# Fitting a nanobody to the helical face of a HEPN domain protein

How does a binder grip a surface where oily and charged side chains lie side by side? The target, an archaeal HEPN domain-containing protein, poses this problem on a helical face that mixes aromatic and aliphatic groups with lysine, arginine and acidic residues. A nanobody has to cover the nonpolar parts without leaving the charges buried and unpaired.

Target sequence: MDIESCLREGFLQKIKIERDLIEKELEEAKYDGGKAKRAFEEGDFKWSIVKSYYSMFHAARAVLFSLGLKERRHFAIRVVLEDLNAKGKLESRFISDFSAALGAREDANYRYTYSQETAAYLLRAAGDFLARMKRLAKKL

Starting nanobody: QVQLVESGGGLVQPRGSLRLSCAASGFTFPPLLMSWYRQAPGKEREMVSTILSSGKIINYSDSVKGRFTISRDNAKNTVYLHMNSLKPEDTAVYYCNAISKSGTPWGQGTQVTVSS

Co-folded model of the target and the binder:
Amino acid sequence: MDIESCLREGFLQKIKIERDLIEKELEEAKYDGGKAKRAFEEGDFKWSIVKSYYSMFHAARAVLFSLGLKERRHFAIRVVLEDLNAKGKLESRFISDFSAALGAREDANYRYTYSQETAAYLLRAAGDFLARMKRLAKKL
Amino acid sequence: QVQLVESGGGLVQPRGSLRLSCAASGFTFPPLLMSWYRQAPGKEREMVSTILSSGKIINYSDSVKGRFTISRDNAKNTVYLHMNSLKPEDTAVYYCNAISKSGTPWGQGTQVTVSS
Repeated sequence: MDIESCLREGFLQKIKIERDLIEKELEEAKYDGGKAKRAFEEGDFKWSIVKSYYSMFHAARAVLFSLGLKERRHFAIRVVLEDLNAKGKLESRFISDFSAALGAREDANYRYTYSQETAAYLLRAAGDFLARMKRLAKKL
Repeated sequence: QVQLVESGGGLVQPRGSLRLSCAASGFTFPPLLMSWYRQAPGKEREMVSTILSSGKIINYSDSVKGRFTISRDNAKNTVYLHMNSLKPEDTAVYYCNAISKSGTPWGQGTQVTVSS
């Protein structure tokens, strides 16, 4: 499924580009990253995984908003990131990390499956992801 | 106080080798994940390699695959980066990072300079 199909099916919508909304998403990503770190240090690996994912979610939304797009479904974010990768604008590692975070959040919430190692990996990945999305959003 | 101290940087000729060390101390809970990052002048910091407490290596960046090897000695709480076939583009400050319940610190970095 590509961006055009997602727009046609209503999984993505076009929006007006507003700098304040982009900055708000980046601030939310930083906030959730901090909560993920605190949860991890307290041994709450389930919550750390969930907050790591939402840090990455908000970081990715900042990029979507910079492109004049908004997701109606979480999977549509990955579709946009894959399009950026195909255009040479985003390294594939960040798409893999986003997909891993989405899956780990679902495992934690619905299958009660979470580990220290997964939480540690995603905490690092979320920090790297936010930094990358900030740079990407500035250049778009 | 959790602390990471990198060492082993220096000036080296192209195709030379170096071994970097990152000694971890002050951790009540041992690091679950340790990584090497690097930052070249005028560039963003990039991940080089990551290793789990089990010794499983998660990844290498494409730019260093086949040339760099990460390893760890859990008894010494130390991670190593063995760098071979060095190139001028490997010139950077190399940083260590740890993820642990005790904290997620960064080291101060060690300079690697590959002369051109």

All structures and binding outcomes here are computer predictions, and none is a laboratory measurement. Numbering runs sequentially along each chain and follows no antibody scheme. Each variant is built from, and compared with, the best design so far, called the template. Changes are always in the binder.

## Around target R124, F45 and Y121

Q: Binder S35, in CDR1, only grazes target R124. What does S35F do?

A: The variant underperforms in silico by a wide margin. No reliable binding arrangement emerges, so its contacts cannot be read. A phenyl ring may simply need more room than this position offers.

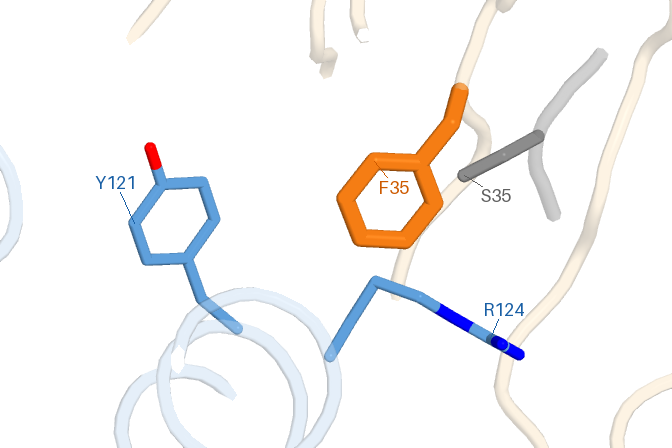
S35F is shown near target Y121 and R124, with the old side chain gray, the new one orange and target residues blue. Each close-up shows one of several predicted models, with close polar atoms joined by dashes; only those that persist from model to model count as bonds in the text.

Q: Binder K101, in CDR3, rests against target F45. How does K101R compare?

A: It strongly outperforms the template in silico and replaces it. R101 keeps the F45 contact, lies against target E41 and G43, and hydrogen-bonds to the backbone of target E41 and E42, although binder I99 loses target L123. Both residues are positive, so the gain probably comes from arginine's flat guanidinium group, which can donate hydrogen bonds to several backbone carbonyls at once.

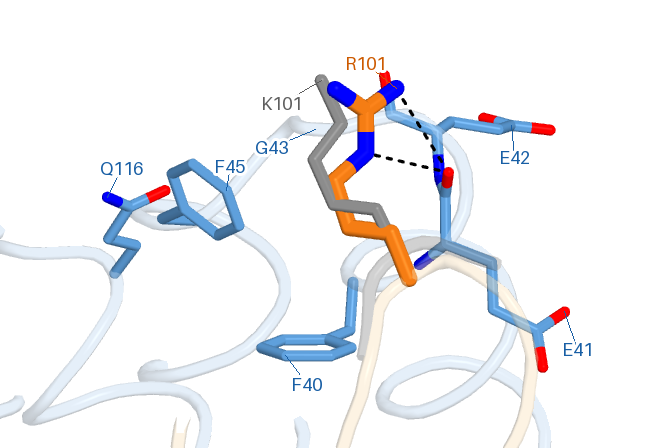
K101R is shown with target F40, E41, E42, G43, F45 and Q116.

Q: Binder I58, in CDR2, leans on target Y121. What follows from I58G?

A: Here the variant underperforms badly in silico, and the complex can no longer be modelled with confidence. Glycine removes the nonpolar side chain that meets the tyrosine ring and also loosens the backbone. Either effect could be responsible.

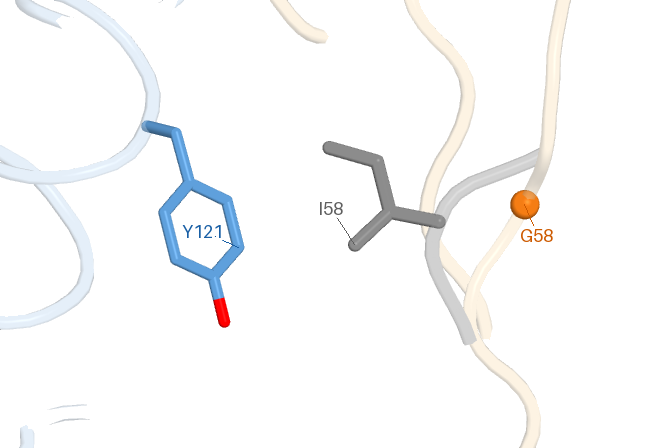
I58G is shown near target Y121, with the variant laid onto the earlier design's pose.

Q: In the current template, binder S35 hydrogen-bonds to target R124. What about S35T?

A: This variant heavily underperforms in silico. T35 touches R124 without the hydrogen bond, and the nanobody settles differently: binder Y37 loses its hydrogen bond and packing with R124, and binder I58 leaves target Y121. With phenylalanine also faring poorly, position 35 seems too cramped for even an extra methyl group.

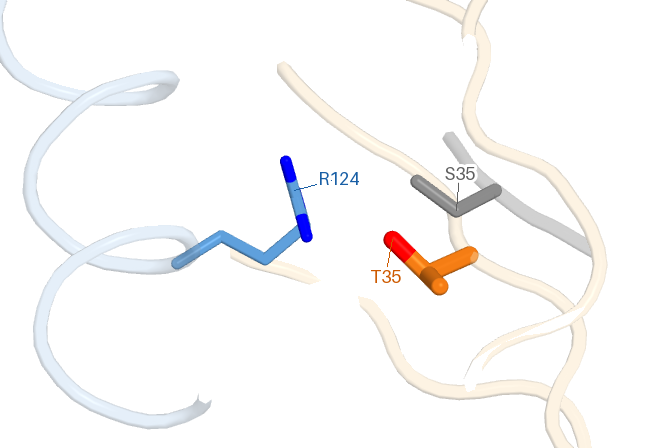
S35T is shown beside target R124.

Q: Binder N59, in CDR2, makes only a glancing contact with target Y121. How does N59D fare?

A: It outperforms the template in silico, and D59 is carried forward. The aspartate just reaches target R93, while the hydrogen bond from binder Y37 to target R124 disappears. Attraction to R93 is plausible, but no salt bridge is modelled and the contacts do not really explain the gain.

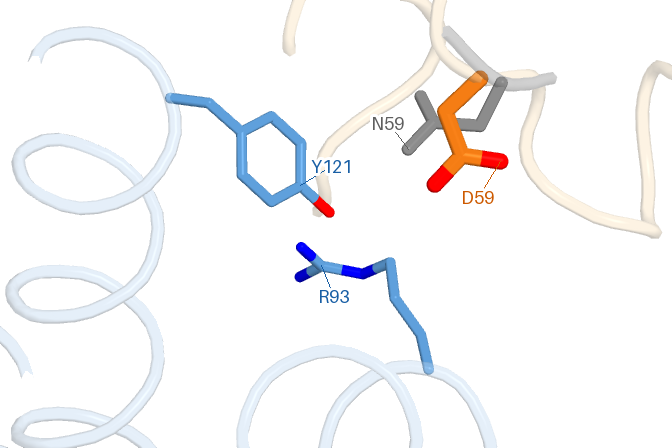
N59D is shown with target R93 and Y121.

Q: Binder N97, at the base of CDR3, brushes target R124. What is the effect of N97D?

A: The variant underperforms in silico. Binder D97 still only brushes R124, so the contacts offer no explanation. One possibility is that the new charge is partly shielded from water without gaining a salt bridge in return.

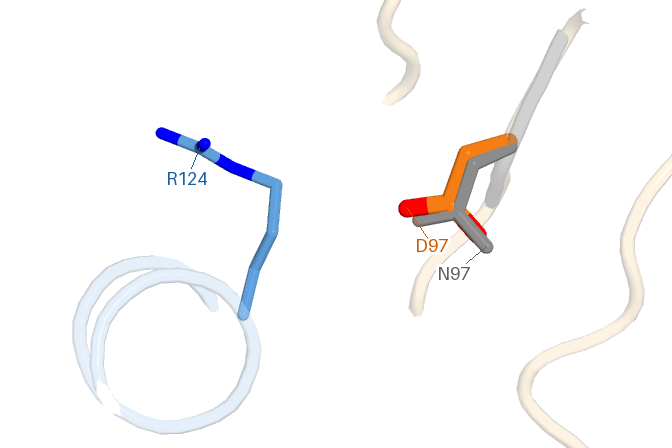
N97D is shown beside target R124.

## The patch around target F40 and E41

Q: Binder G103, in CDR3, is in faint contact with target E41. What happens with G103S?

A: In silico, it underperforms by a long way. S103 finds no lasting partner, binder R101 loses its packing against target F40 and F45, and binder T104 leaves target K37. A new hydrogen bond from binder S53 to target E117 does not compensate. Glycine may allow a backbone turn that positions the neighbouring side chains.

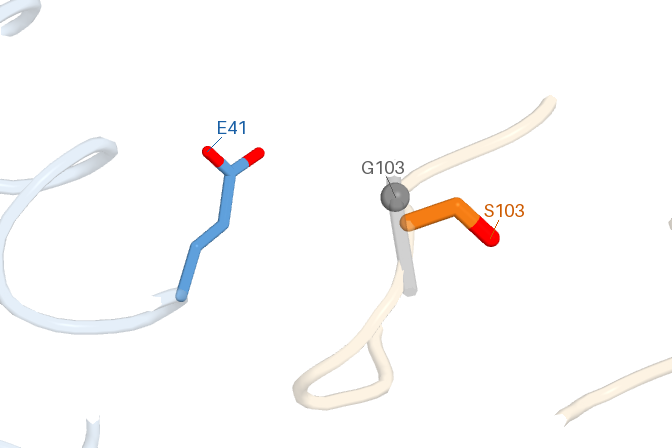
G103S is shown near target E41.

Q: Binder S100 skims target F40 and E41, and binder G103 skims E41. How do S100G and G103P do together?

A: The pair greatly underperforms in silico, yielding no trustworthy model of the complex. Glycine adds freedom at one point in CDR3 while proline restricts it at another, which could reshape the loop. Neither change can be blamed alone.

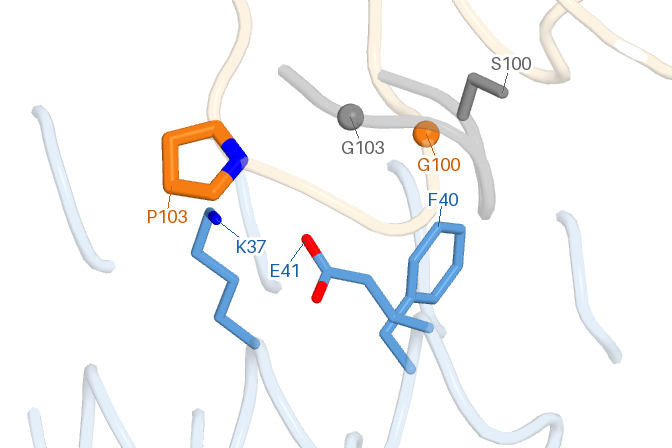
S100G and G103P are shown with target K37, F40 and E41, the variant laid onto the earlier design's pose.

Q: Binder L32, in CDR1, nestles against target F40, Q116 and A120. What comes of L32F?

A: The variant underperforms sharply in silico. F32 keeps Q116 and A120 but trades F40 for target E117. Binder R101 also comes away from target F40 and F45, and binder E44 loses its salt bridge to target R135. The ring apparently cannot take leucine's place beside F40, and the disturbance seems to spread.

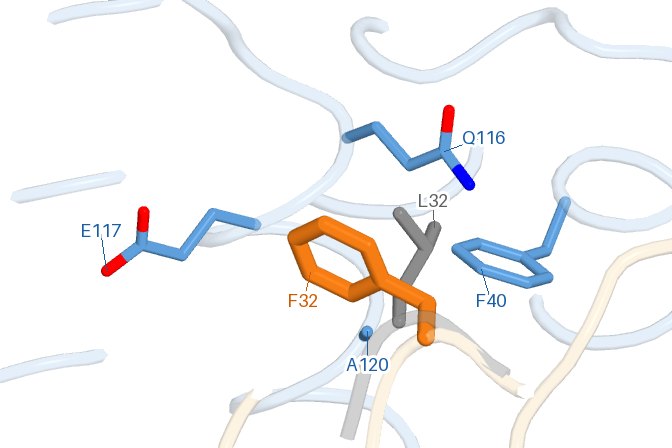
L32F is shown with target F40, Q116, E117 and A120.

Q: Binder R101 contacts target F40, E41, G43 and F45 and bonds to the backbone of target E41 and E42, while binder T104 touches target K37. What do R101K and T104D do?

A: Together they severely underperform in silico. D104 forms a salt bridge with K37, but K101 retains only light contacts and no backbone hydrogen bonds. Given the earlier lysine–arginine comparison, losing arginine is a likely contributor, though the aspartate's own effect is unknown.

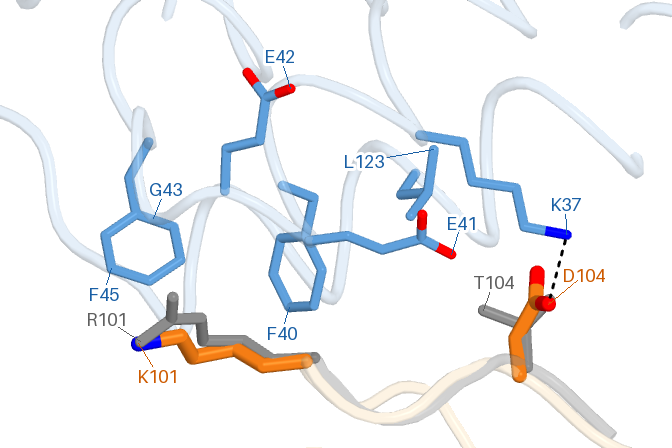
R101K and T104D are shown with target K37, F40, E41, E42, G43, F45 and L123.

## The target helix from Q116 to R124 and its flanks

Q: Binder L33, in CDR1, covers target A120 and Y121, and binder I58 also meets Y121. How does L33T with I58L compare?

A: This combination underperforms in silico by a large margin. T33 reaches A120 but not Y121, L58 stays against Y121, and binder R101 slips off target F40. Shorter, more polar threonine may cover the helix less well, but the reshaped side chain at 58 could matter too.

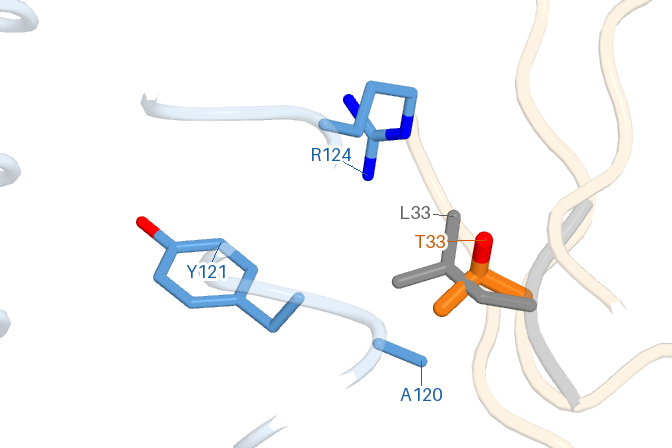
L33T is shown with target A120, Y121 and R124.

Q: Binder S54, in CDR2, has no regular partner on the target, and binder T104 touches target K37. What do S54R and T104F bring?

A: The variant outperforms the template in silico, and both changes are kept. F104 spreads across target K37, F40, E41 and L123, whereas R54 only grazes target E117. Binder I99 regains L123, while the salt bridge from binder E44 to target R135 and the packing of binder R101 against E41 are lost. Burying the ring among nonpolar groups, including the carbon stems of K37 and E41, is a plausible reason, but neither change is tested alone.

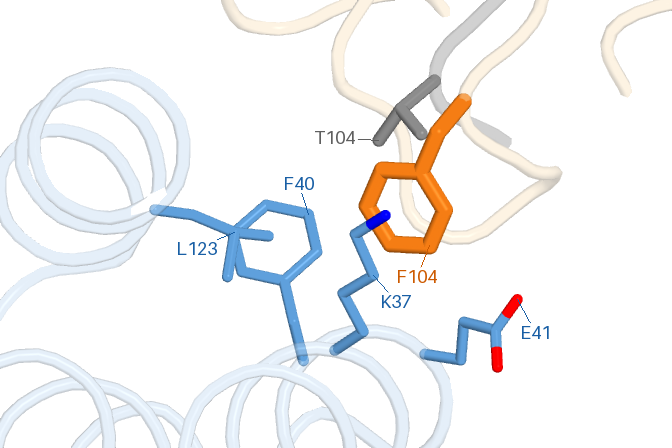
T104F is shown with target K37, F40, E41 and L123.

Q: Binder S53, in CDR2, makes no persistent contact with the target. What does S53P do?

A: It performs about level with the template in silico and is not kept. P53 has no lasting partner either. Binder R101 regains its packing against target E41, and binder T50 loses target R124. This position seems to contribute little directly, and the loop evidently tolerates proline.

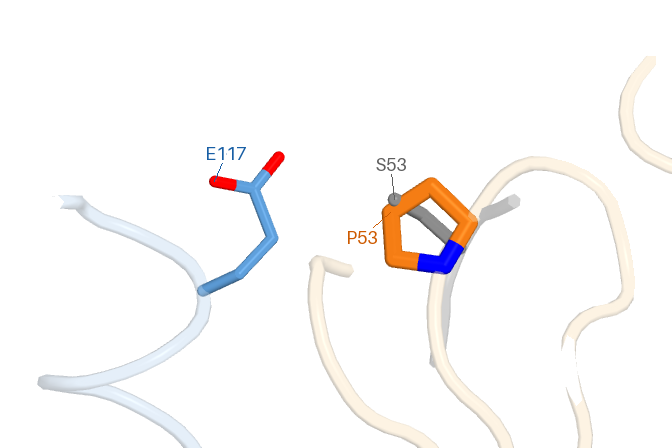
S53P is shown near target E117.

Q: Binder L32 now lies against target F40 and Q116, and binder L33 against target A120 and R124. How do L32V and L33F fare?

A: The pair underperforms in silico. V32 touches target Q116, E117 and A120 but misses F40, and F33 keeps A120 while swapping R124 for target Y121. Binder T50 also loses R124, and binder R101 picks up target E41. Both replacements for L32 give up F40, suggesting that leucine's shape suits this spot, although F33 may share responsibility.

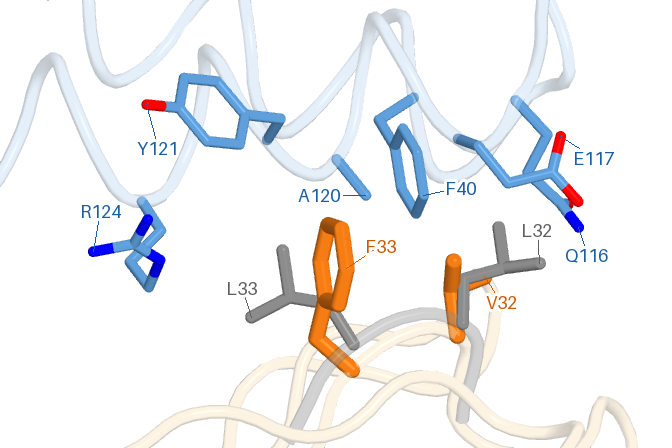
L32V and L33F are shown with target F40, Q116, E117, A120, Y121 and R124.

## Where CDR3 and CDR2 meet the helices

Q: Binder F104 spans target K37, F40, E41 and L123. What is the result of F104W?

A: Tryptophan markedly underperforms phenylalanine in silico. W104 retains only K37 and L123, and binder L32 also loses target F40. The larger indole probably cannot settle into the space that holds a phenyl ring.

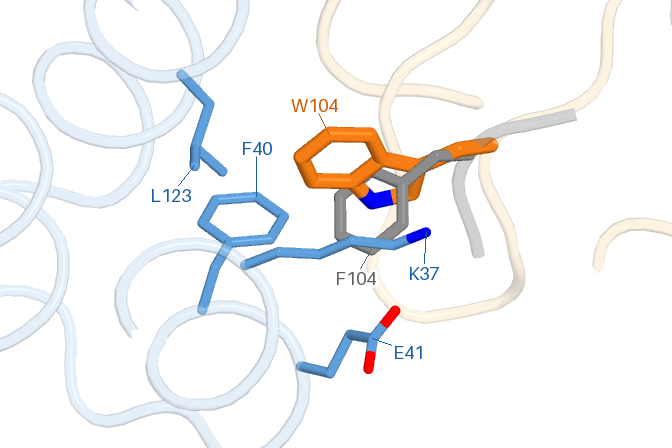
F104W is shown with target K37, F40, E41 and L123.

Q: Binder I58 touches target Y121, and binder I99, in CDR3, sits among target F40, A120, L123 and R124. What happens with I58L and I99L?

A: The variant underperforms in silico, and the gap is large. L58 still meets Y121, but L99 loses F40 and A120, and binder R101 loses F40 as well. Leucine has isoleucine's volume but branches farther from the backbone, so shape is the likely issue. The contacts point to position 99, yet I58L appears in both this and an earlier poor variant and cannot be cleared.

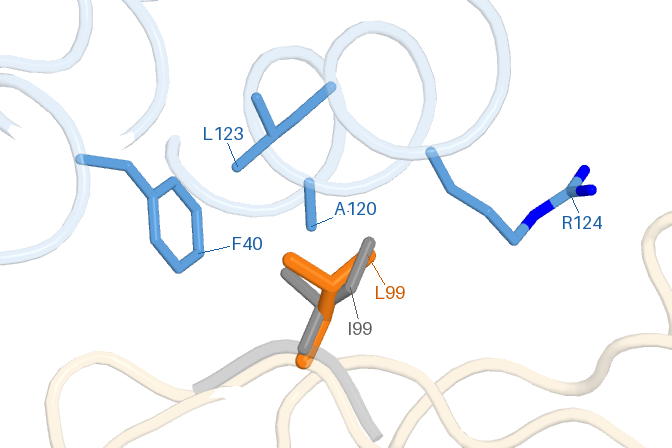
I99L is shown with target F40, A120, L123 and R124.

Q: Binder R54 lightly contacts target E117, as binder G103 does target E41. What do R54K and G103F do?

A: In silico, the pair underperforms drastically. K54 lies against E117 and forms a salt bridge with it, while F103 has no stable partner. Binder I57 and D59 gain contacts with target Y121, the latter a hydrogen bond, but D59 also comes close to the like charge of target D97. Binder I99 loses target L123, and binder R101 loses target F40 and its bond to the target E42 backbone. The resemblance to G103S suggests a disturbed CDR3, though the two changes are not separated.

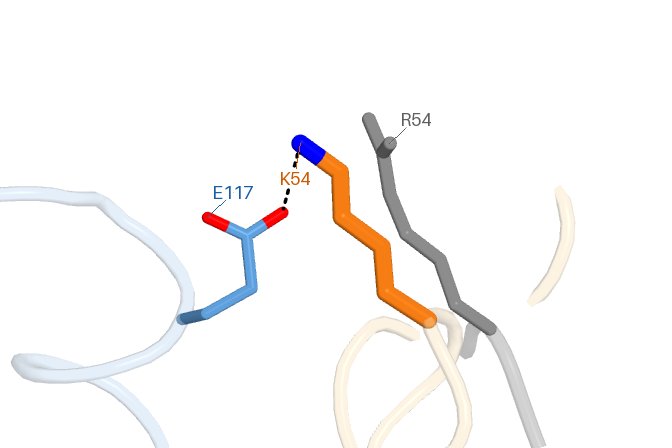
R54K is shown beside target E117.

## What this target wants

The best design overall carries S54R, N59D, K101R and T104F. It far outperforms the starting nanobody in silico, and its interface is predicted with confidence.

Final nanobody: QVQLVESGGGLVQPRGSLRLSCAASGFTFPPLLMSWYRQAPGKEREMVSTILSRGKIIDYSDSVKGRFTISRDNAKNTVYLHMNSLKPEDTAVYYCNAISRSGFPWGQGTQVTVSS

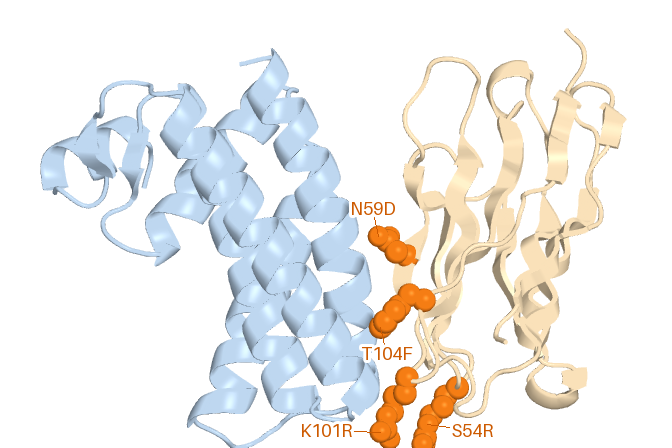
The whole final complex is shown with the target pale blue, the binder pale orange and the side chains that differ from the start as orange spheres.

The predictions favor a closely fitted cluster around target F40, made of binder L32, I99, R101 and F104. Arginine at 101 has the clearest support, reaching target F45 and hydrogen-bonding to the backbone of target E41 and E42. Phenylalanine suits 104 better than tryptophan, and every variant that replaces L32 or I99 loses ground.

Along the neighbouring target helix, the predictions favor aliphatic side chains, with binder L33 against A120 and R124 and binder I58 against Y121. Binder T50 adds contact with target R124, while the framework's Y37 hydrogen-bonds to target D128 and its E44 touches target R135. At the edge, aspartate is preferred to asparagine at binder 59, arginine at 54 is retained without independent evidence, and 53 accepts serine or proline.

The predictions argue against enlarging binder S35, replacing G103, stripping the side chain from I58 or putting aspartate at binder 97. A new salt bridge is no guarantee either, since those to target K37 and E117 both appear in variants with much poorer predicted binding, where the contacts of binder position 101 also erode.